# A Nanobody on a PemK/MazF-Family Toxin: Reading the Interface One Substitution at a Time

The target is a type II toxin-antitoxin system PemK/MazF family toxin from Bacillaceae, and the binder is a nanobody of 124 residues.

Target sequence: MFDLGDIFYIEVAYDDDPTQSKRRPAIVISEDGEDLRILITTTSKERNHPFHRHDYYKIPIHNWRKSGLTEPSWCRGKVLIEVSLSELQDVVSSEDFIGKLTEDDFNYIEEELIKLHDA

Starting nanobody: QVQLVESGGGLVQAGGSLKVSCAASGRLSSNWVMAWFRQAPGKEREFVSGISWDGSTGYADSVKGRFTISRDNTKNTVSLQMDSLKPEDTAVYYCAALLLVPSSGGGALLSGYWGQGTQVTVSS

In silico complex, binder last:
């Protein structure tokens, strides 16, 4: 089921590059009401340039190995996706499930997201 | 659950035309975009064309003006009319249903359903 901190694969393209769909881990980071879920996607590409602005939005998943991820991973904090439980059942199957964030990682990522989107 | 089944692929001479069709075996709500992708041997899958519920269409630059996507909501089908075909259009063509959801930067497209593909071969 799609509970807070659950990690699963989705295949996603964003509207700034709709021709470039990628299969990547996504994480349930928040709930908005009873039926809605807020997702954040991840990347395995760490920050390459400390002064480059897009790297500013990447949030490390410190205990990625304990969460079932196979390589060092970062949340892509710039864009949050809103989707319903019923919609998730159409795009995610049980074979796509990866694992769950550690409690420490969830709390850290939540704090960093608040800073990025409330500032 | 929705299943997508493509048909209409085949062999055609350069400059010719071909129509591929996609039948959906379920009902999709208005927030789904029906799309065609293609994949040539040794290349990544690429977007070809899409059509939203309201009839809005989009095309990759490489096919714009030559391909026309259309939708028959009563038959739950999406078609791609391919005119002025070139050898570089040779590929397996896949029908897909993409879920359009809100995101903080606009919209995101989540891949939900894919057909098995139909081969289109354009001979020179």

Every structure and outcome below was computed by a predictive model, and none has been tested at the bench. Numbering simply counts along each chain, so it will not match standard antibody schemes.

## The site on the target

The modelled site combines two strands of the toxin, I10 to Y14 and I81 to V83, with a helix carrying E87, D90 and V91, and loops that include D15, P18, T19 and K78 to L80. It is greasy in the middle (V12, I81, V91) and has acidic residues around it (E11, D15, E87, D90).

The nanobody covered this site mostly with CDR3. Backbone hydrogen bonds tied its S111, L109 and G107 to the target's E11, A13 and D15, while L99 and L110 sat against the helix. In CDR1, N31 hydrogen-bonded to E87 and W32 lay against D90. From the framework, R45 formed a salt bridge with E11. Each mutant below was built on the best design so far, called the current lead.

## The L80 loop and the E87 helix

The first mutant carried S104Y, in CDR3. It ranked worse than the starting design, which stayed the current lead. S104 had used its side chain to hydrogen-bond to the backbone of the target's K78 and L80, and its own backbone also bonded with L80. The model could not place Y104 dependably, so none of those bonds could be counted on. Tyrosine is much larger than serine, and its bulk may not have suited this spot.

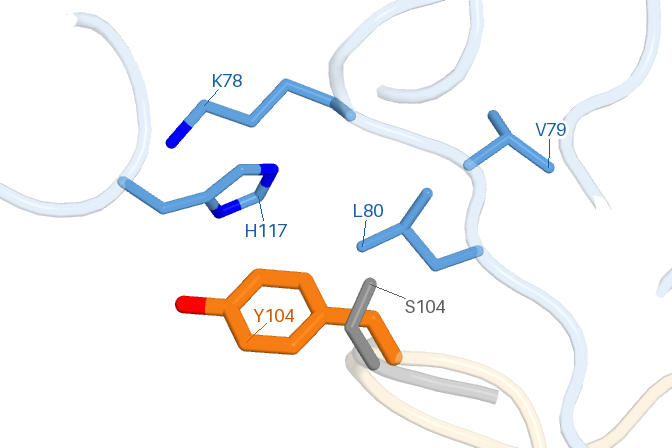
S104Y, with the old side chain in gray, the new one in orange and target residues K78, V79, L80 and H117 in blue. Here and below, any dashes link polar atoms that lie close in one sampled model; only those that persist from model to model count as bonds in the text.

The next substitution was N31H, in CDR1. Predicted binding was weaker, and asparagine was kept. N31 had made a hydrogen bond to the target's E87, whereas H31 had no reliable position in the model. Histidine can also form hydrogen bonds, so the loss is not obvious from chemistry alone; its bulkier ring may have been a poorer fit.

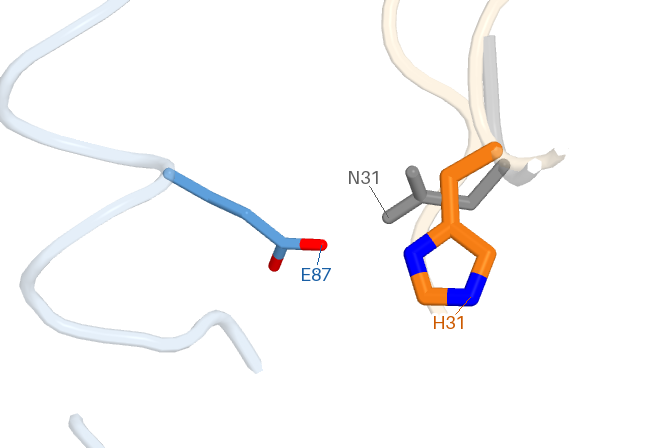
N31H beside target residue E87.

A double mutant then combined S104T and A108V, both in CDR3. It ranked better and became the current lead, with both substitutions carried forward. T104 kept every hydrogen bond that S104 had made to K78 and L80, and also rested against L80. V108 held the old contacts of A108 with Y14 and I81 and added V12. Both new side chains are slightly larger and greasier, which probably suited these neighbors, but the pair was tested together and the gain cannot be divided between them.

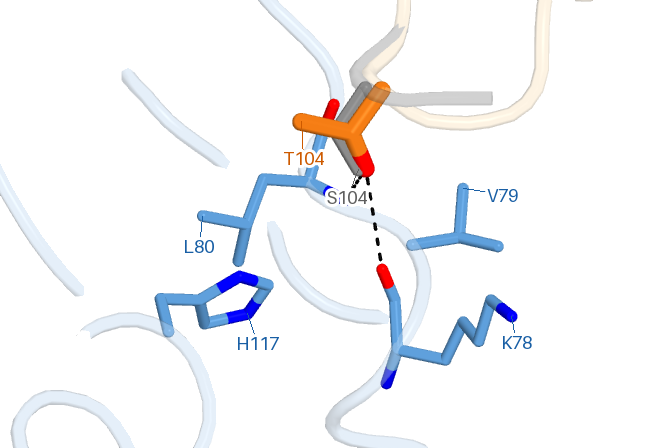
S104T beside target residues K78, V79, L80 and H117.

## Around E11, P18 and V91

S111R came next, near the end of CDR3. The modelled interaction became far weaker, and the current lead was unchanged. S111 had lain against the target's E11 and shared a backbone hydrogen bond with it, but R111 could not be positioned with any certainty. Opposite charges should attract, so charge does not account for the drop. Arginine's much greater size is a more likely cause.

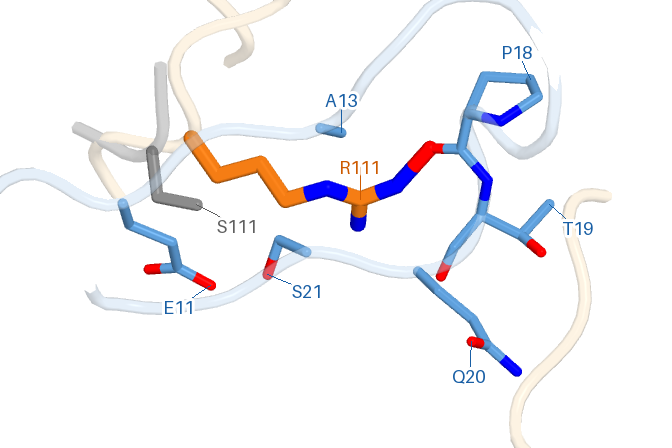
S111R beside target residues E11, A13, P18, T19, Q20 and S21.

In CDR2, the substitution G58N was tried. This mutant ranked better, and N58 joined the current lead. G58 had made no lasting contact with the target, while N58 just reached P18. So light a touch explains little of the improvement, though asparagine does at least offer a polar side chain where glycine had none.

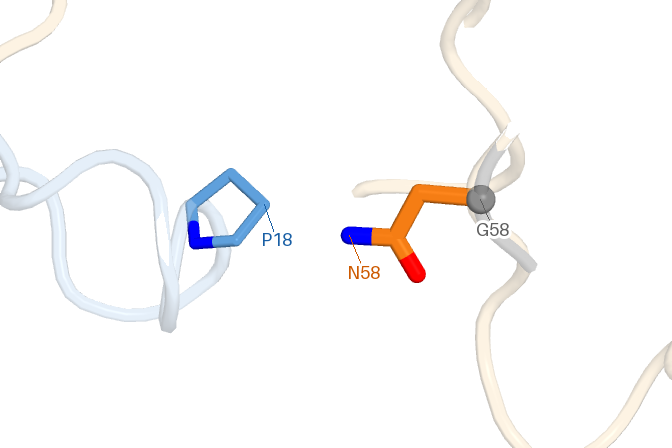
G58N beside target residue P18.

L110I followed, in the part of CDR3 that faces the helix. Predicted binding was stronger, and isoleucine was carried forward. L110 had sat against V12 and V91; I110 kept V91 and exchanged V12 for I10, and the binder's W32 now touched V91 as well. Leucine and isoleucine are equally greasy and the same size, so the benefit presumably came from the difference in shape.

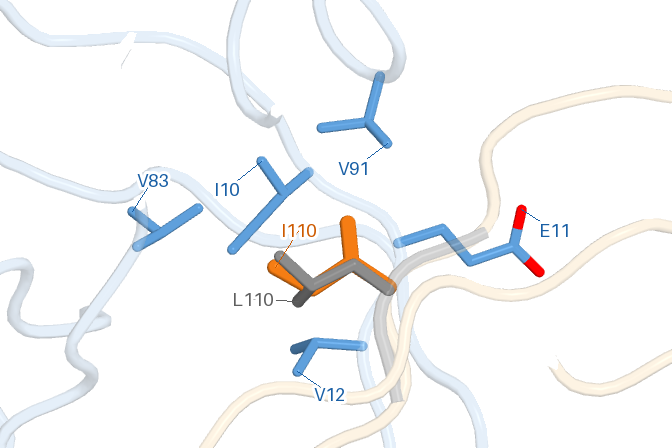
L110I beside target residues I10, E11, V12, V83 and V91.

## CDR2, the loop and the hydrophobic patch

The following mutant paired N58E in CDR2 with T104K in CDR3. It ranked far worse, and neither change was kept. In the current lead, N58 grazed D15 and P18, and T104 held its hydrogen bonds to K78 and L80 while resting on L80. Neither replacement had a trustworthy position. E58 brought a negative charge toward the acidic D15, a likely source of repulsion, but the two substitutions were never separated.

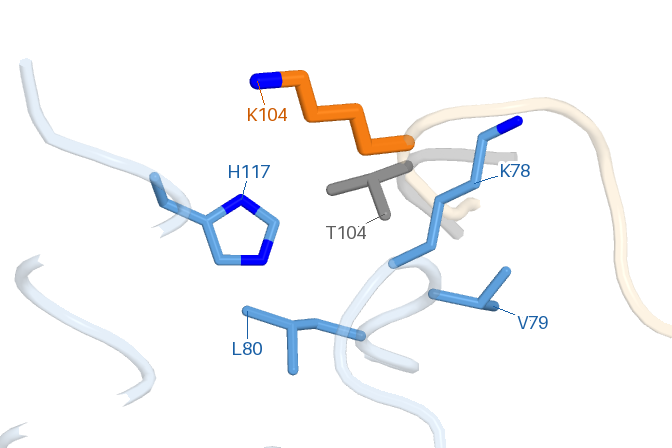
T104K beside target residues K78, V79, L80 and H117.

I110Y returned to the greasy patch by the helix. The modelled interaction was far weaker, and I110 stayed. Isoleucine had been packed against I10 and V91, but the model gave no dependable placement for the tyrosine. Tyrosine is bigger and carries a polar hydroxyl, and either feature may have been unwelcome among these aliphatic residues.

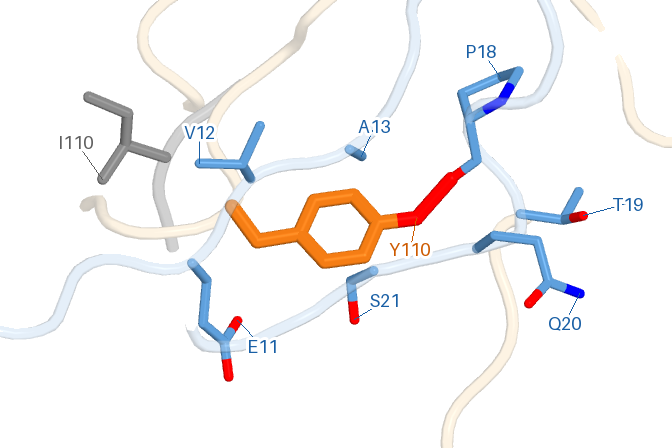
I110Y beside target residues E11, V12, A13, P18, T19, Q20 and S21.

## Serine and glycine positions in CDR3

Two CDR3 substitutions, S103I and G112Y, were then made together. The pair ranked far worse and was dropped. S103 had lain against I81, and G112 had only skimmed D90 and V91; after the change, neither new side chain could be located reliably. Both replacements are much bulkier than the originals, so crowding is plausible, but this mutant cannot show which one did the damage.

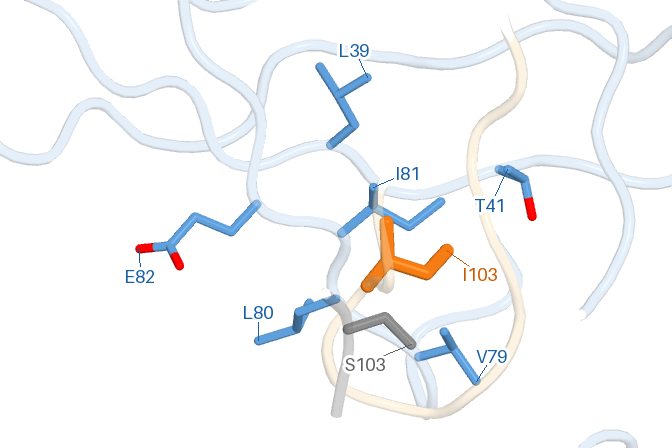
S103I laid onto the earlier design's pose, beside target residues L39, T41, V79, L80, I81 and E82.

G112S was tested alone. Predicted binding was far weaker, and glycine remained. G112 made only slight contact with D90 and V91, and S112 had no settled position. Serine is among the smallest side chains, so the result suggests that this position has little room for any side chain at all.

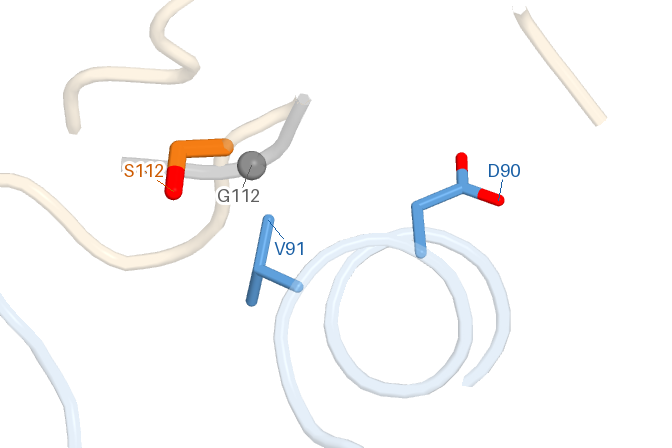
G112S laid onto the earlier design's pose, beside target residues D90 and V91.

The next mutant joined G105R and V108W, both in CDR3. It ranked far worse, leaving the current lead in place. G105 had brushed Y14 and V79. R105 lay against K78 and V79, which put its positive charge near the like charge of K78. W108 kept V108's contacts with V12, Y14 and I81 and added V79, while the binder's V101 and P102 gained contacts with I81 and E82. More contacts therefore came with a much poorer result. Repulsion between R105 and K78 may have contributed, but the share of each substitution is unknown.

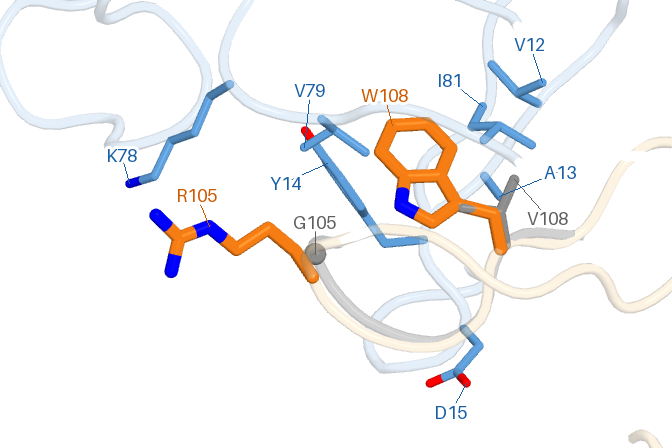
V108W and G105R beside target residues V12, A13, Y14, D15, K78, V79 and I81.

P102N and G112S were then combined. This mutant also ranked far worse, and P102 and G112 were both retained. P102 had shared a backbone-to-backbone hydrogen bond with E82, and G112 had lightly touched D90 and V91; neither new residue was placed with confidence. G112S had already been very damaging by itself, so it could account for the whole drop, and the effect of P102N stays unknown.

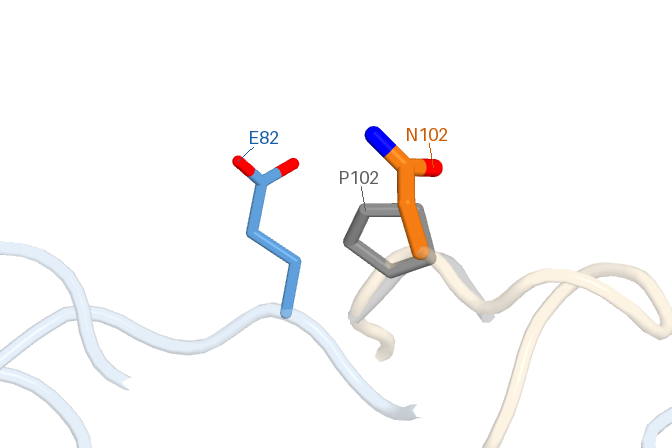
P102N beside target residue E82.

## From I81 back to D15

S103T was a small change in the middle of CDR3. It ranked worse, and serine was kept. S103 had touched only I81, while T103 reached V79, L80 and I81. Elsewhere, the binder's G107 gained a backbone hydrogen bond to D15, and L100 lost its contact with that same residue. On balance the contacts do not explain the weaker prediction.

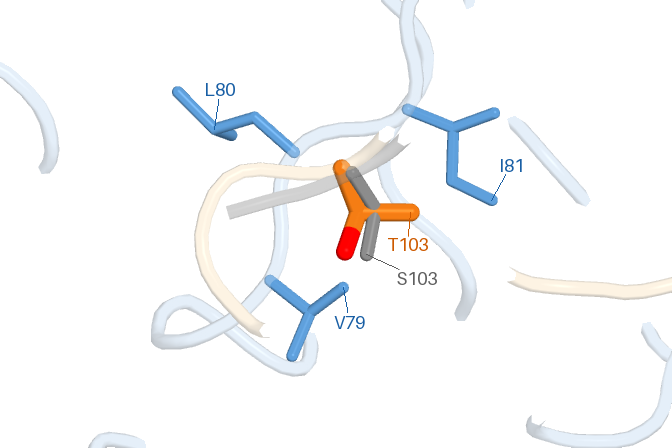
S103T beside target residues V79, L80 and I81.

Next came N58R in CDR2 together with G105K in CDR3. The modelled interaction grew stronger, and both substitutions entered the current lead. N58 had barely met D15 and P18, whereas R58 formed a salt bridge with D15. G105 had made only faint contact with Y14 and V79, and K105 packed against both. The pairing of opposite charges at D15 probably helped, though the pair was not split to show how much each contributed.

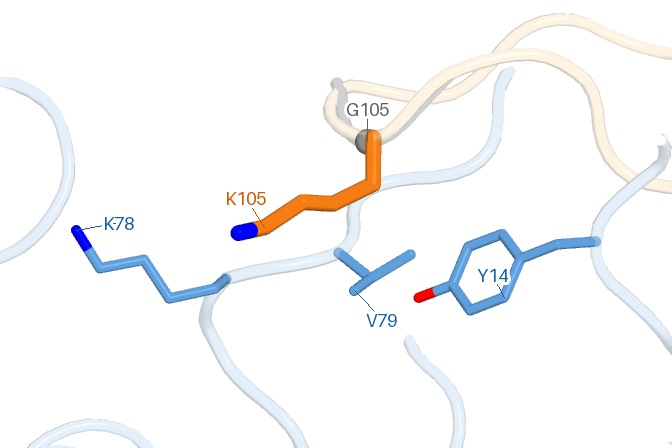
G105K beside target residues Y14, K78 and V79.

I110T took the helix-facing position in a more polar direction. Predicted binding was far weaker, and isoleucine was kept. I110 now lay against I10, V12 and V91, while T110 found no reliable position. Threonine is smaller and carries a hydroxyl, which likely made it a poor match for three greasy neighbors.

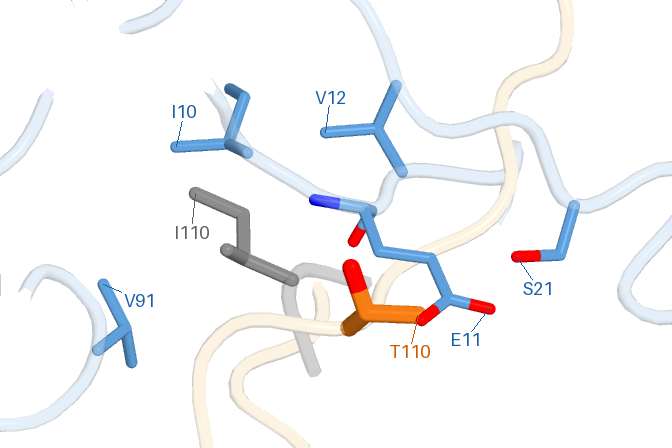
I110T laid onto the earlier design's pose, beside target residues I10, E11, V12, S21 and V91.

V108F enlarged the side chain over the Y14 and I81 strands. It ranked worse, and V108 stayed. Phenylalanine held on to V12, Y14 and I81 and added V79, and the binder's V101 gained a contact with I81. The contact list grew while the prediction weakened, so contacts alone do not explain it; the larger aromatic ring may simply have been too big.

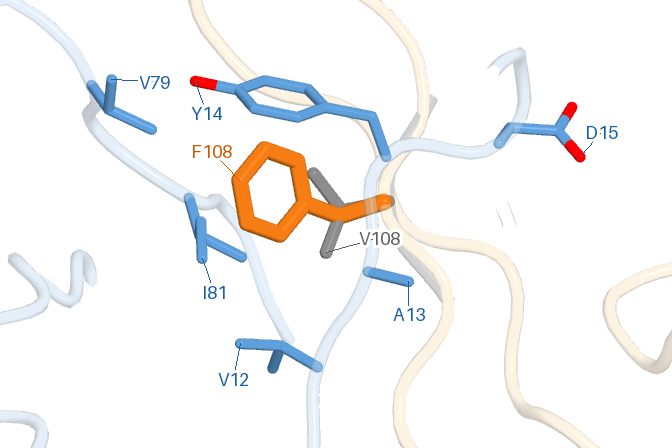
V108F beside target residues V12, A13, Y14, D15, V79 and I81.

## The finished interface

The overall best was the mutant that introduced R58 and K105. It differs from the starting nanobody by G58R, S104T, G105K, A108V and L110I, and it ranked far better than that start.

Final nanobody: QVQLVESGGGLVQAGGSLKVSCAASGRLSSNWVMAWFRQAPGKEREFVSGISWDGSTRYADSVKGRFTISRDNTKNTVSLQMDSLKPEDTAVYYCAALLLVPSTKGGVLISGYWGQGTQVTVSS

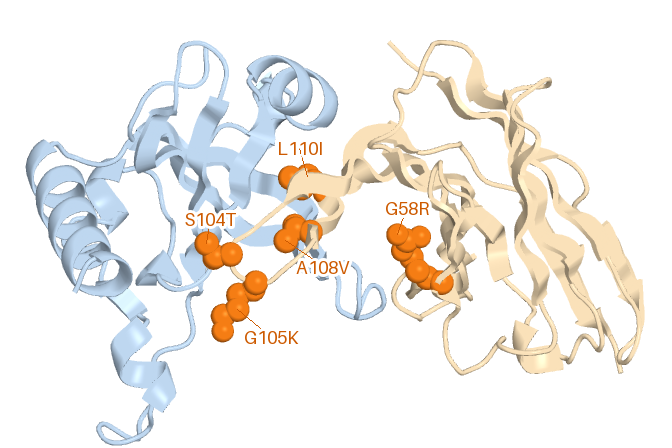
The whole final complex, with the target in pale blue, the binder in pale orange and the side chains that differ from the start shown as orange spheres.

## What this target wants from a binder

The predictions favor a CDR3 that lies along the target's strands, bonding through its backbone to E11, A13, D15, L80 and E82, with modest side chains filling the space between. Position 110 carries the greasy contact with I10, V12 and V91. It needs an aliphatic side chain: isoleucine ranked above leucine, while tyrosine and threonine each did far worse.

Position 108 seems to want something greasy but compact. Valine arrived in a winning pair, phenylalanine alone ranked worse, and tryptophan appeared in a pair that did much worse. At 104, a small hydroxyl side chain that can hydrogen-bond to the backbone of K78 and L80 looks best. Threonine came in with valine 108, tyrosine alone ranked worse, and lysine was tried only in a losing pair.

The acidic rim favors polar or positive partners. Asparagine at 31 suits E87 better than histidine did. At 58, asparagine improved on glycine, and arginine came in with a salt bridge to D15 as part of a winning pair; glutamate, tried only in a losing pair, looks risky there. Lysine at 105 is supported only as half of that same winning pair. R45 with E11, and Y113 with D90, were never varied, so their importance is assumed rather than tested.

The predictions also advise against added bulk in tight places. Glycine at 112 should stay, since even serine was very costly. Serine at 103 ranked above threonine, and serine at 111 far above arginine. Extra contacts are not a sure guide either: threonine at 103 and phenylalanine at 108 both touched more of the target and still ranked worse.